# Tuning a nanobody against a bacteriocin immunity protein

The target is a bacteriocin immunity protein from Streptococcus hyointestinalis: MKEKETALLMLDNLLADQTIQDNPTLYQLFELGRKRVQNVQKEPELNMVLASISSDLSRYLMLHKYKAPQSAISFGYWVSKYPHKWQGFFPTLQMLAMSLLGMFK

The starting binder is a nanobody: QVQLVESGGGLVQAGGSLRLSCAASRSISNIDYMGWYRQAPGKQRELVADINLDGIADYADSVKGRFTIARDNAKNTAYLQMNSLKPEDTAVYYCNAVLYSGPPRKLWGQGTQVTVSS

Structure prediction before any mutation:
Amino acid sequence: MKEKETALLMLDNLLADQTIQDNPTLYQLFELGRKRVQNVQKEPELNMVLASISSDLSRYLMLHKYKAPQSAISFGYWVSKYPHKWQGFFPTLQMLAMSLLGMFK
Amino acid sequence: QVQLVESGGGLVQAGGSLRLSCAASRSISNIDYMGWYRQAPGKQRELVADINLDGIADYADSVKGRFTIARDNAKNTAYLQMNSLKPEDTAVYYCNAVLYSGPPRKLWGQGTQVTVSS
């Protein structure tokens, strides 16, 4: 899957980012997310894993007063656009993306 | 239909402890998150503790080190141990469950009052 390879690349870049490495909670979240993406065999599984990572990031933002490293916020934007390809999942992923962006309300 | 039922709230003196419980009225598989929100008078409801399906917990800065969230997946139950309580912890505490299996759903409890007196 082309989308799986893109997700792995983005997560690898995220895990190498010093601002993420200095944030144990986000590092753990993205490291677990990367392991799950690596094990995906089919496209619907990928969408569910990406939605889960997006949801974890959304809850992190709610707990931390909507502050996060820029790389985490940028990843949140990317993952919200990707799920828009899947009709039955769009409203959920969009709601999660809006939570990641909390400042827009 | 599934309902969340909170228990364990009450009146406690500052420095005291309370343990909140939240149980689903029916068995549900794969609850992705269980968490606790609180709402003090005149304030917005805020998420203070959450725990995902893998048992990874996170906390708002205001409660970190004093509150501990845990879940028992076999019983579909979450617990919030609240230690070193302060008057500013006074609020209605709401249990929340989020499921992403199929259509996403959010389930809420009715809330339980926690009052911390000085």

The site is mostly helical. The target offers positive charges at Arg36 and Arg59, polar groups at Ser52, Ser55, Asp56 and His64, and hydrophobic surface at Leu29, Leu32, Met48, Val49, Met62 and Leu63. Numbering is sequential along each chain, without an antibody scheme, and residues belong to the binder unless marked as the target's.

All structures and binding effects here come from computer modelling, and none is measured. Each step changes the parent, meaning the best design so far, and is compared with it.

Step 1. Q: Would ordering Asp50→Leu give me a better predicted binder? A: No, a far worse one. In the parent, Asp50 of CDR2 forms a salt bridge with target Arg59. Leucine is similar in size but uncharged, and the variant has no reliable modelled placement, which suggests that the charge pair anchors the interface.

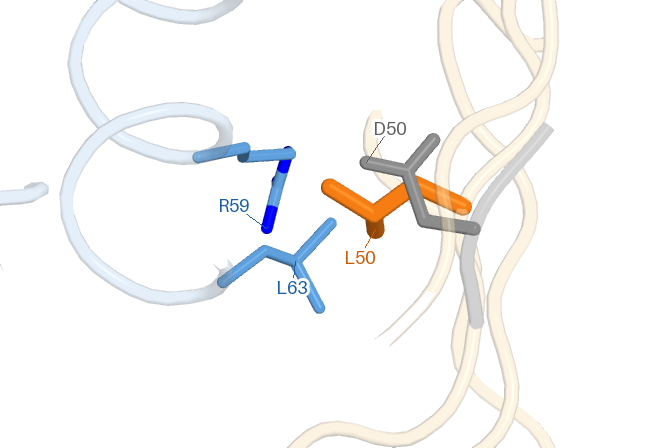
Asp50→Leu, with the old side chain in gray, the new one in orange, and target Arg59 and Leu63 in blue. The close-ups each come from a single predicted structure, whose polar contacts are dashed; the description keeps to bonds found in a majority of the models.

Step 2. Q: What is the expected outcome of Tyr100→Trp? A: Probably much improved binding, and this becomes the parent. The CDR3 tyrosine rests against target Ser55, whereas tryptophan lies against target Lys85. Asp32 and Pro104 also reach target Trp86, and Tyr33 meets target Phe90. The larger ring may help by burying more surface and settling its neighbours.

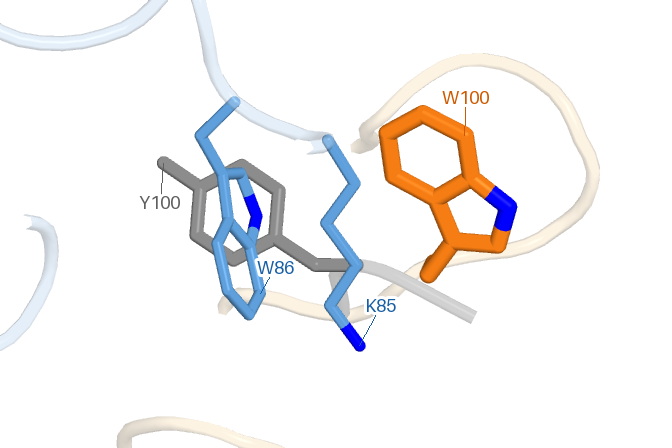
Tyr100→Trp near target Lys85 and Trp86, with the old binder overlaid on the new pose.

Step 3. Q: Is Asp54→Phe/Trp100→Tyr/Lys106→Arg tolerated without loss of predicted affinity? A: No, it falls, and the parent stays. The binder docks differently. In CDR2, Phe54 trades a salt bridge with target Arg36 for wider packing around target Leu32. Position 100 moves from target Lys85 to the surface around target Met48, and CDR3 position 106 leaves target Phe89. Any of these could contribute.

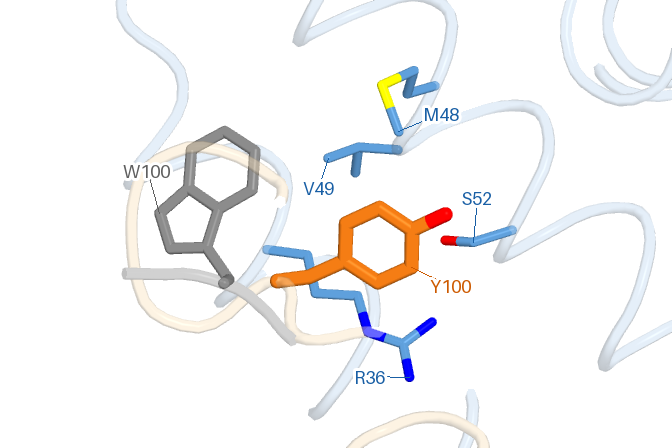
Trp100→Tyr near target Arg36, Met48, Val49 and Ser52, with the old binder overlaid on the new pose.

Step 4. Q: Would Tyr33→Leu/Pro104→Arg give me a better predicted binder? A: No, an equivalent one, so it is not kept. In CDR1, leucine cannot make tyrosine's hydrogen bonds to target Ser55 and Asp56. The binder shifts, and CDR3 position 104 leaves target Trp86 and Phe89 to hydrogen-bond with target Ser55. Gains and losses may cancel.

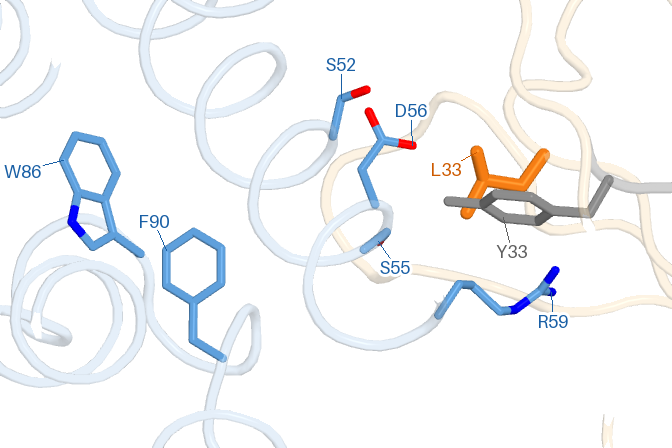
Tyr33→Leu among target residues including Ser55, Asp56 and Arg59.

Step 5. Q: What should I expect from Tyr33→His/Pro104→Glu? A: Probably improved binding, and both changes carry forward. Histidine, smaller but still polar, keeps hydrogen bonding to target Asp56 while giving up target Trp86 and Phe90. Glu104 loses proline's packing and finds no lasting partner. The benefit may be indirect, since new hydrogen bonds link Asp32 to target Ser52 and framework Tyr37 to target Arg59.

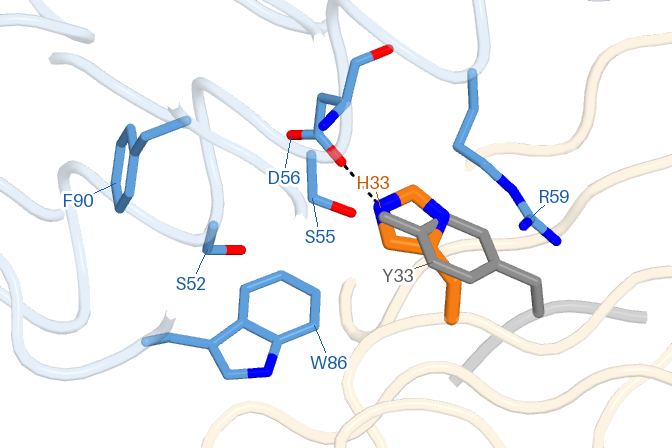
Tyr33→His among target residues including Asp56, Arg59, Trp86 and Phe90.

Step 6. Q: Is Leu53→Tyr/Leu99→Ser tolerated? A: Yes, with predicted affinity about unchanged, so the parent stays. CDR2 position 53 loses its packing against target Arg36, and His33 loses a hydrogen bond to the backbone of target Asp56. CDR3 position 99, previously without a steady partner, just grazes target Phe89. The lost contacts appear dispensable here.

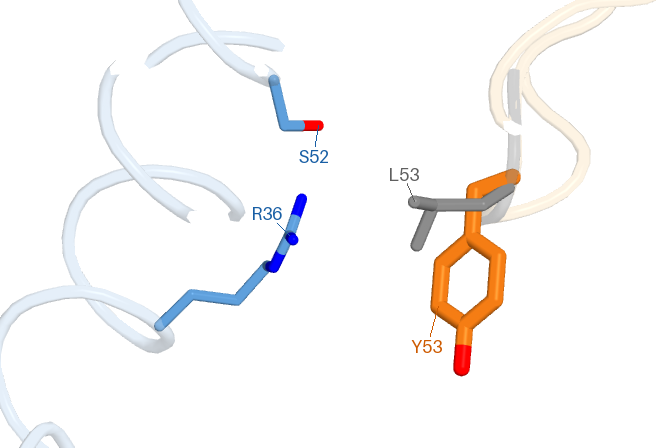
Leu53→Tyr with target Arg36 and Ser52.

Step 7. Q: Would ordering Met34→Gly/Trp100→Tyr/Gly102→Pro/Pro103→Arg give me a better predicted binder? A: Yes, and it becomes the parent. Pro102 gains contact with target Met48 and may stiffen CDR3. Tyr100 keeps target Met48 and adds target Ser52. The binder shifts, and His33 now hydrogen-bonds to target Arg59. Neither Gly34 in CDR1 nor Arg103 makes steady contact, but no single change can claim the gain.

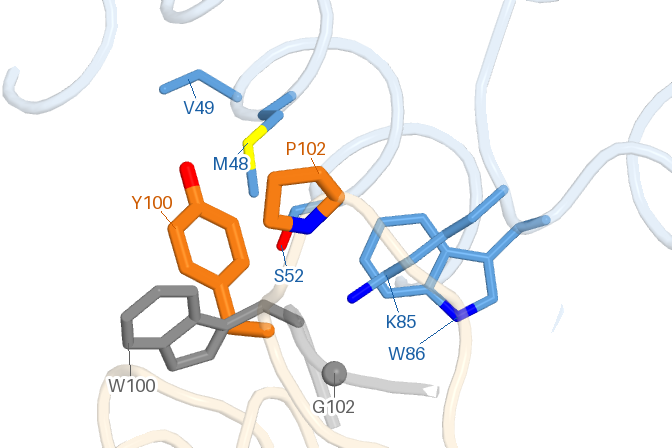
Trp100→Tyr/Gly102→Pro near target Met48, Val49 and Ser52, with the old binder overlaid on the new pose.

Step 8. Q: What is the expected outcome of Leu53→Ile/Tyr100→Trp/Glu104→Arg? A: Probably improved binding, and all three are kept. Ile53 sits against target Arg36 as leucine does. Trp100 exchanges target Ser52 for target Val49 while holding target Met48, a good hydrophobic match. Unlike glutamate, Arg104 engages, touching target Ala51 and hydrogen-bonding to target Ser55. Together these may outweigh its closeness to the like charge of target Arg59.

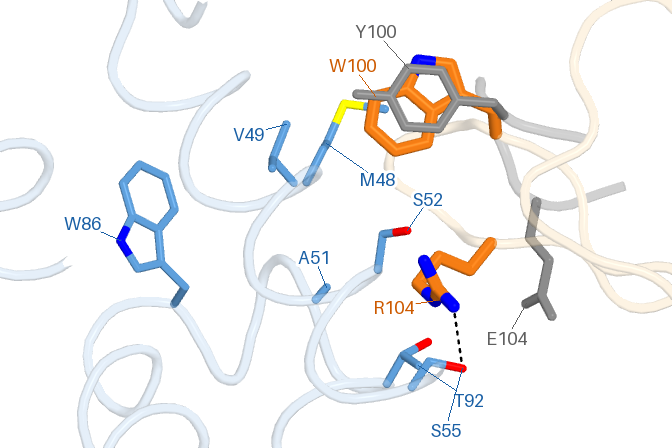
Glu104→Arg/Tyr100→Trp with target residues including Met48, Val49, Ala51 and Ser55.

Step 9. Q: Is Ile56→Thr/Asp58→Arg/Tyr59→Leu tolerated? A: No, predicted affinity drops sharply, and the parent stays. In the parent's CDR2, Ile56 covers target Gln28, Leu29 and Leu32, Asp58 hydrogen-bonds to target His64, and Tyr59 is peripheral. The variant yields no trustworthy complex. Threonine offers less hydrophobic surface and arginine reverses a charge, so either might be responsible.

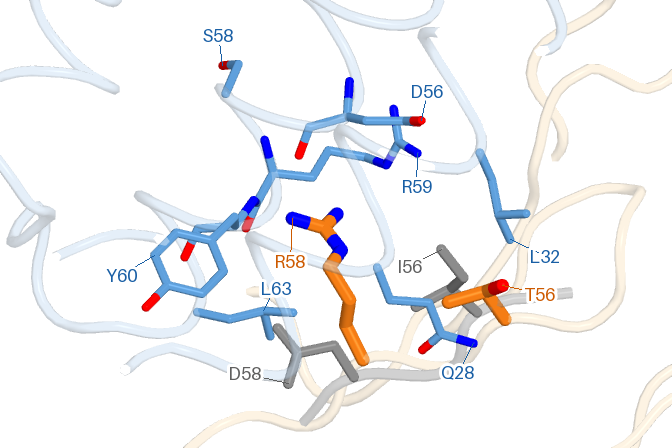
Asp58→Arg/Ile56→Thr near target Gln28, Leu32, Arg59 and Leu63, with the variant overlaid on the parent's pose.

Step 10. Q: Would Asp32→Val/Asp58→His/Trp100→Phe/Arg103→Lys give me a better predicted binder? A: No, a far worse one, which cannot be placed with confidence. Valine cannot reproduce the hydrogen bond from CDR1's Asp32 to target Ser52, and His58 removes the acid beside target His64. The CDR3 changes are chemically milder, although their share is unknown.

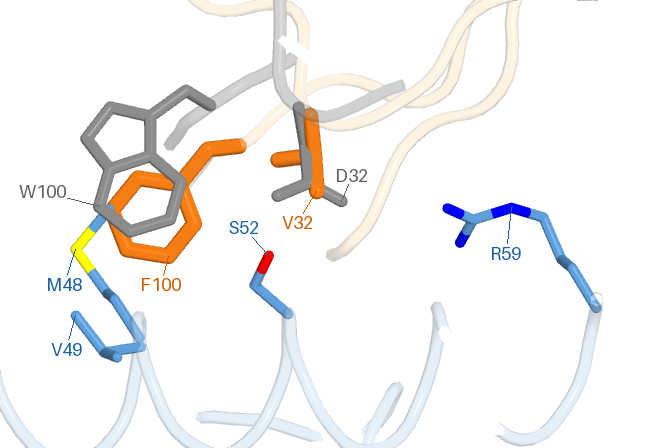
Trp100→Phe/Asp32→Val near target Met48, Val49, Ser52 and Arg59, with the variant overlaid on the parent's pose.

Step 11. Q: What should I expect from His33→Phe/Asp58→Asn? A: Probably greatly diminished binding, with no dependable docking. Phenylalanine lacks the ring nitrogens that let His33 hydrogen-bond to target Arg59. Asparagine keeps the shape of Asp58, the partner of target His64, but drops its charge. Either loss could matter.

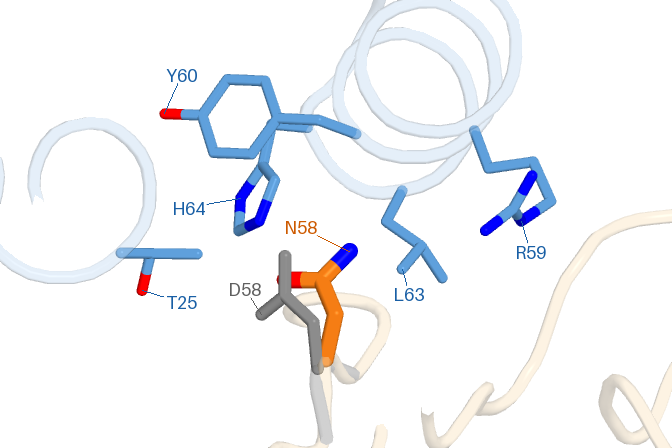
Asp58→Asn near target Arg59, Leu63 and His64, with the variant overlaid on the parent's pose.

Step 12. Q: Is Asp50→Gln/Ser101→Leu/Pro102→Phe tolerated without loss of predicted affinity? A: No, the loss is large, and no convincing complex emerges. Neutral glutamine cannot form the salt bridge to target Arg59, echoing step 1. Bulkier side chains replacing Ser101 and Pro102 may also disturb CDR3 beside target Met48.

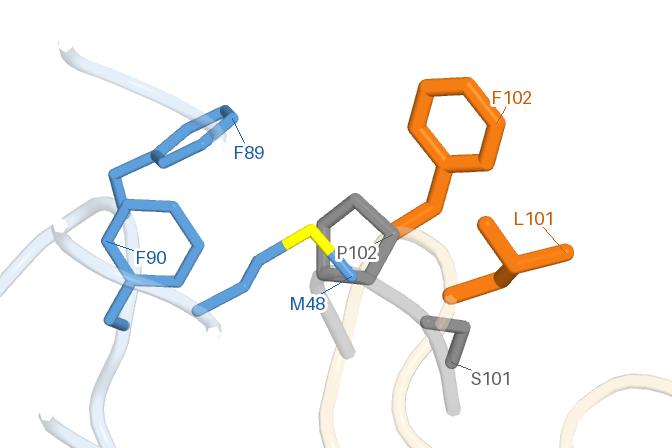
Pro102→Phe/Ser101→Leu near target Met48, Phe89 and Phe90, with the variant overlaid on the parent's pose.

Step 13. Q: Would ordering Ile53→Val/Asp54→Phe/Lys106→Arg give me a better predicted binder? A: No, a much worse one. Phe54 still touches target Leu32 but loses the salt bridge to target Arg36, which the shorter Val53 only brushes. The binder shifts and Arg106 finds target Trp86, apparently too little to compensate.

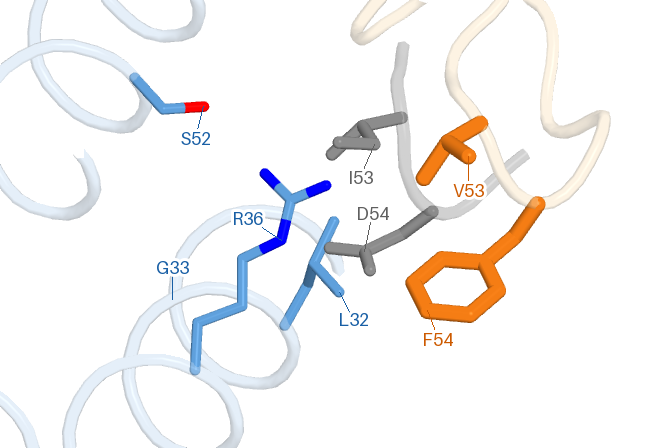
Asp54→Phe/Ile53→Val with target Leu32, Gly33, Arg36 and Ser52.

Step 14. Q: What is the expected outcome of Asp50→Gln/Asp54→Tyr? A: Probably far weaker binding. Gln50 hydrogen-bonds to target Arg59 and Tyr54 lies against target Arg36, yet both salt bridges are gone. Asn52 also loses its hydrogen bond to target Asp56, and Ile56 slips off target Leu29 and Leu32. Touching these arginines seems a poor substitute for pairing their charges.

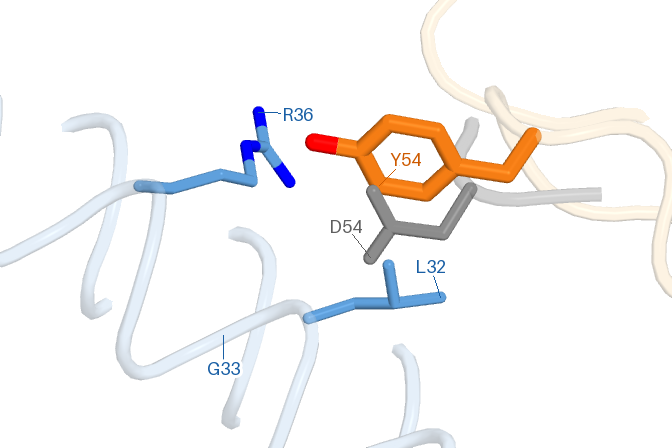
Asp54→Tyr with target Leu32, Gly33 and Arg36.

Step 15. Q: Is Asp54→Trp/Tyr59→Val/Pro102→Leu tolerated? A: No, predicted affinity falls steeply. Trp54 keeps contact with target Leu32 and Arg36 but offers no negative charge. Leu102 only skims target Met48, where proline sits snugly, and position 59 remains peripheral. New hydrogen bonds from Asp61 to target Leu63 and His64 do not rescue the design.

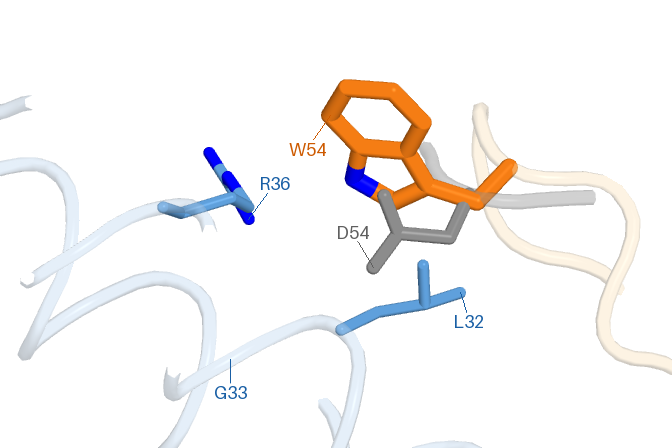
Asp54→Trp with target Leu32, Gly33 and Arg36.

Step 16. Q: Would Trp100→Phe give me a better predicted binder? A: No, an equivalent one, so tryptophan stays. Phenylalanine covers the same target Met48 and Val49 and adds target Ser52. A smaller aromatic ring seems sufficient in this pose, which points toward the other changes as the trouble in step 10.

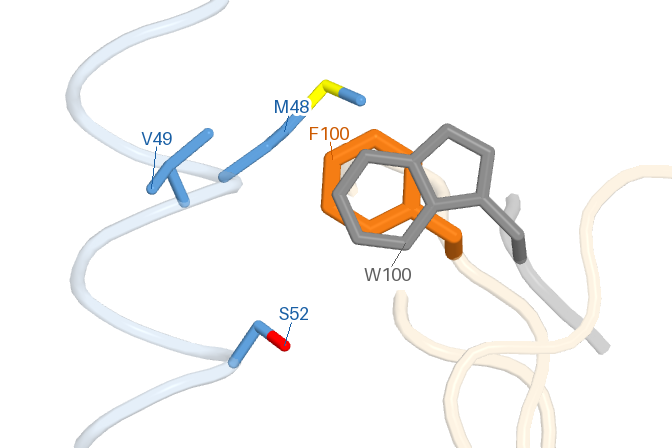
Trp100→Phe with target Met48, Val49 and Ser52.

Step 17. Q: What should I expect from Asp58→Asn/Tyr59→Phe/Lys106→Thr? A: Probably much diminished binding, so the parent stays. Local contacts explain little: Asn58 still hydrogen-bonds to target His64, position 59 remains marginal, and position 106 has no steady partner either way. Farther off, CDR3 loosens, with Trp100, Pro102 and Arg104 losing target Val49, Met48 and Ala51 respectively. The missing charge at position 58 is a plausible but unproven cause.

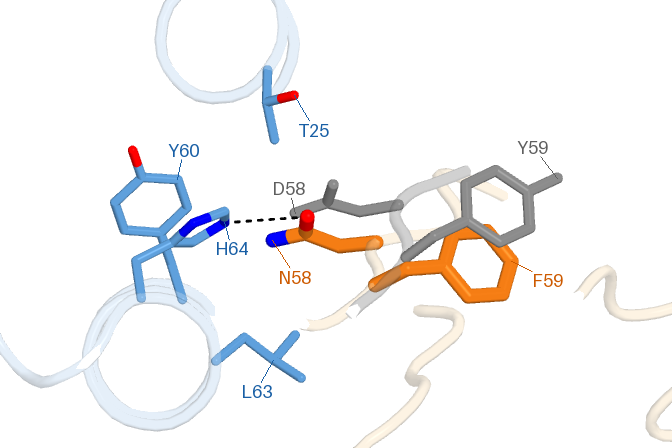
Asp58→Asn/Tyr59→Phe with target Thr25, Tyr60, Leu63 and His64.

The best design comes from step 8 and is predicted to bind far better than the start. It carries Tyr33→His/Met34→Gly/Leu53→Ile/Tyr100→Trp/Gly102→Pro/Pro103→Arg/Pro104→Arg, and its interface is modelled with confidence.

Its sequence is: QVQLVESGGGLVQAGGSLRLSCAASRSISNIDHGGWYRQAPGKQRELVADINIDGIADYADSVKGRFTIARDNAKNTAYLQMNSLKPEDTAVYYCNAVLWSPRRRKLWGQGTQVTVSS

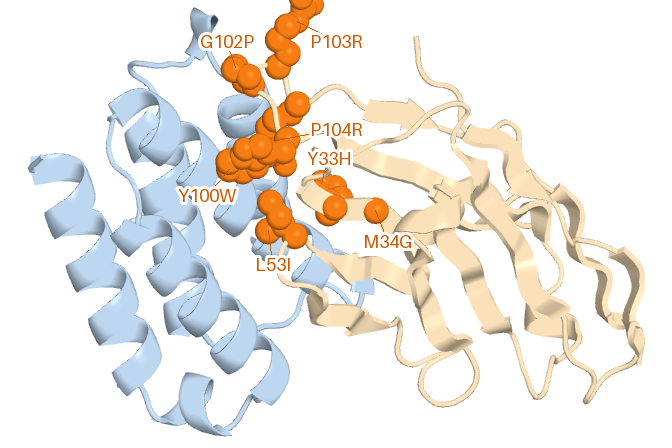
The final complex, with the target in pale blue, the binder in pale orange, and side chains that differ from the start as orange spheres.

So what does this target want? The predictions favor an acidic CDR2, with Asp50 paired to target Arg59, Asp54 to target Arg36, and Asp58 to target His64. Only Asp50 is tested alone, but every variant replacing any of the three fares worse. Beside them, Ile53 and Ile56 supply hydrophobic packing, while framework Tyr37 and Leu47 rest on target Met62.

In CDR3, the predictions favor an aromatic ring at position 100 over target Met48 and Val49, with tryptophan and phenylalanine about equal in the final pose. Pro102 against target Met48, Arg104 reaching target Ser55, and a polar His33 facing target Arg59 complete the picture, though each arrives with other changes.

The main thing the predictions warn against is replacing the CDR2 aspartates: with aromatics at position 54, with leucine or glutamine at 50, or with arginine, histidine or even asparagine at 58. A replacement can keep touching the same target residue while the design loses much of its predicted affinity.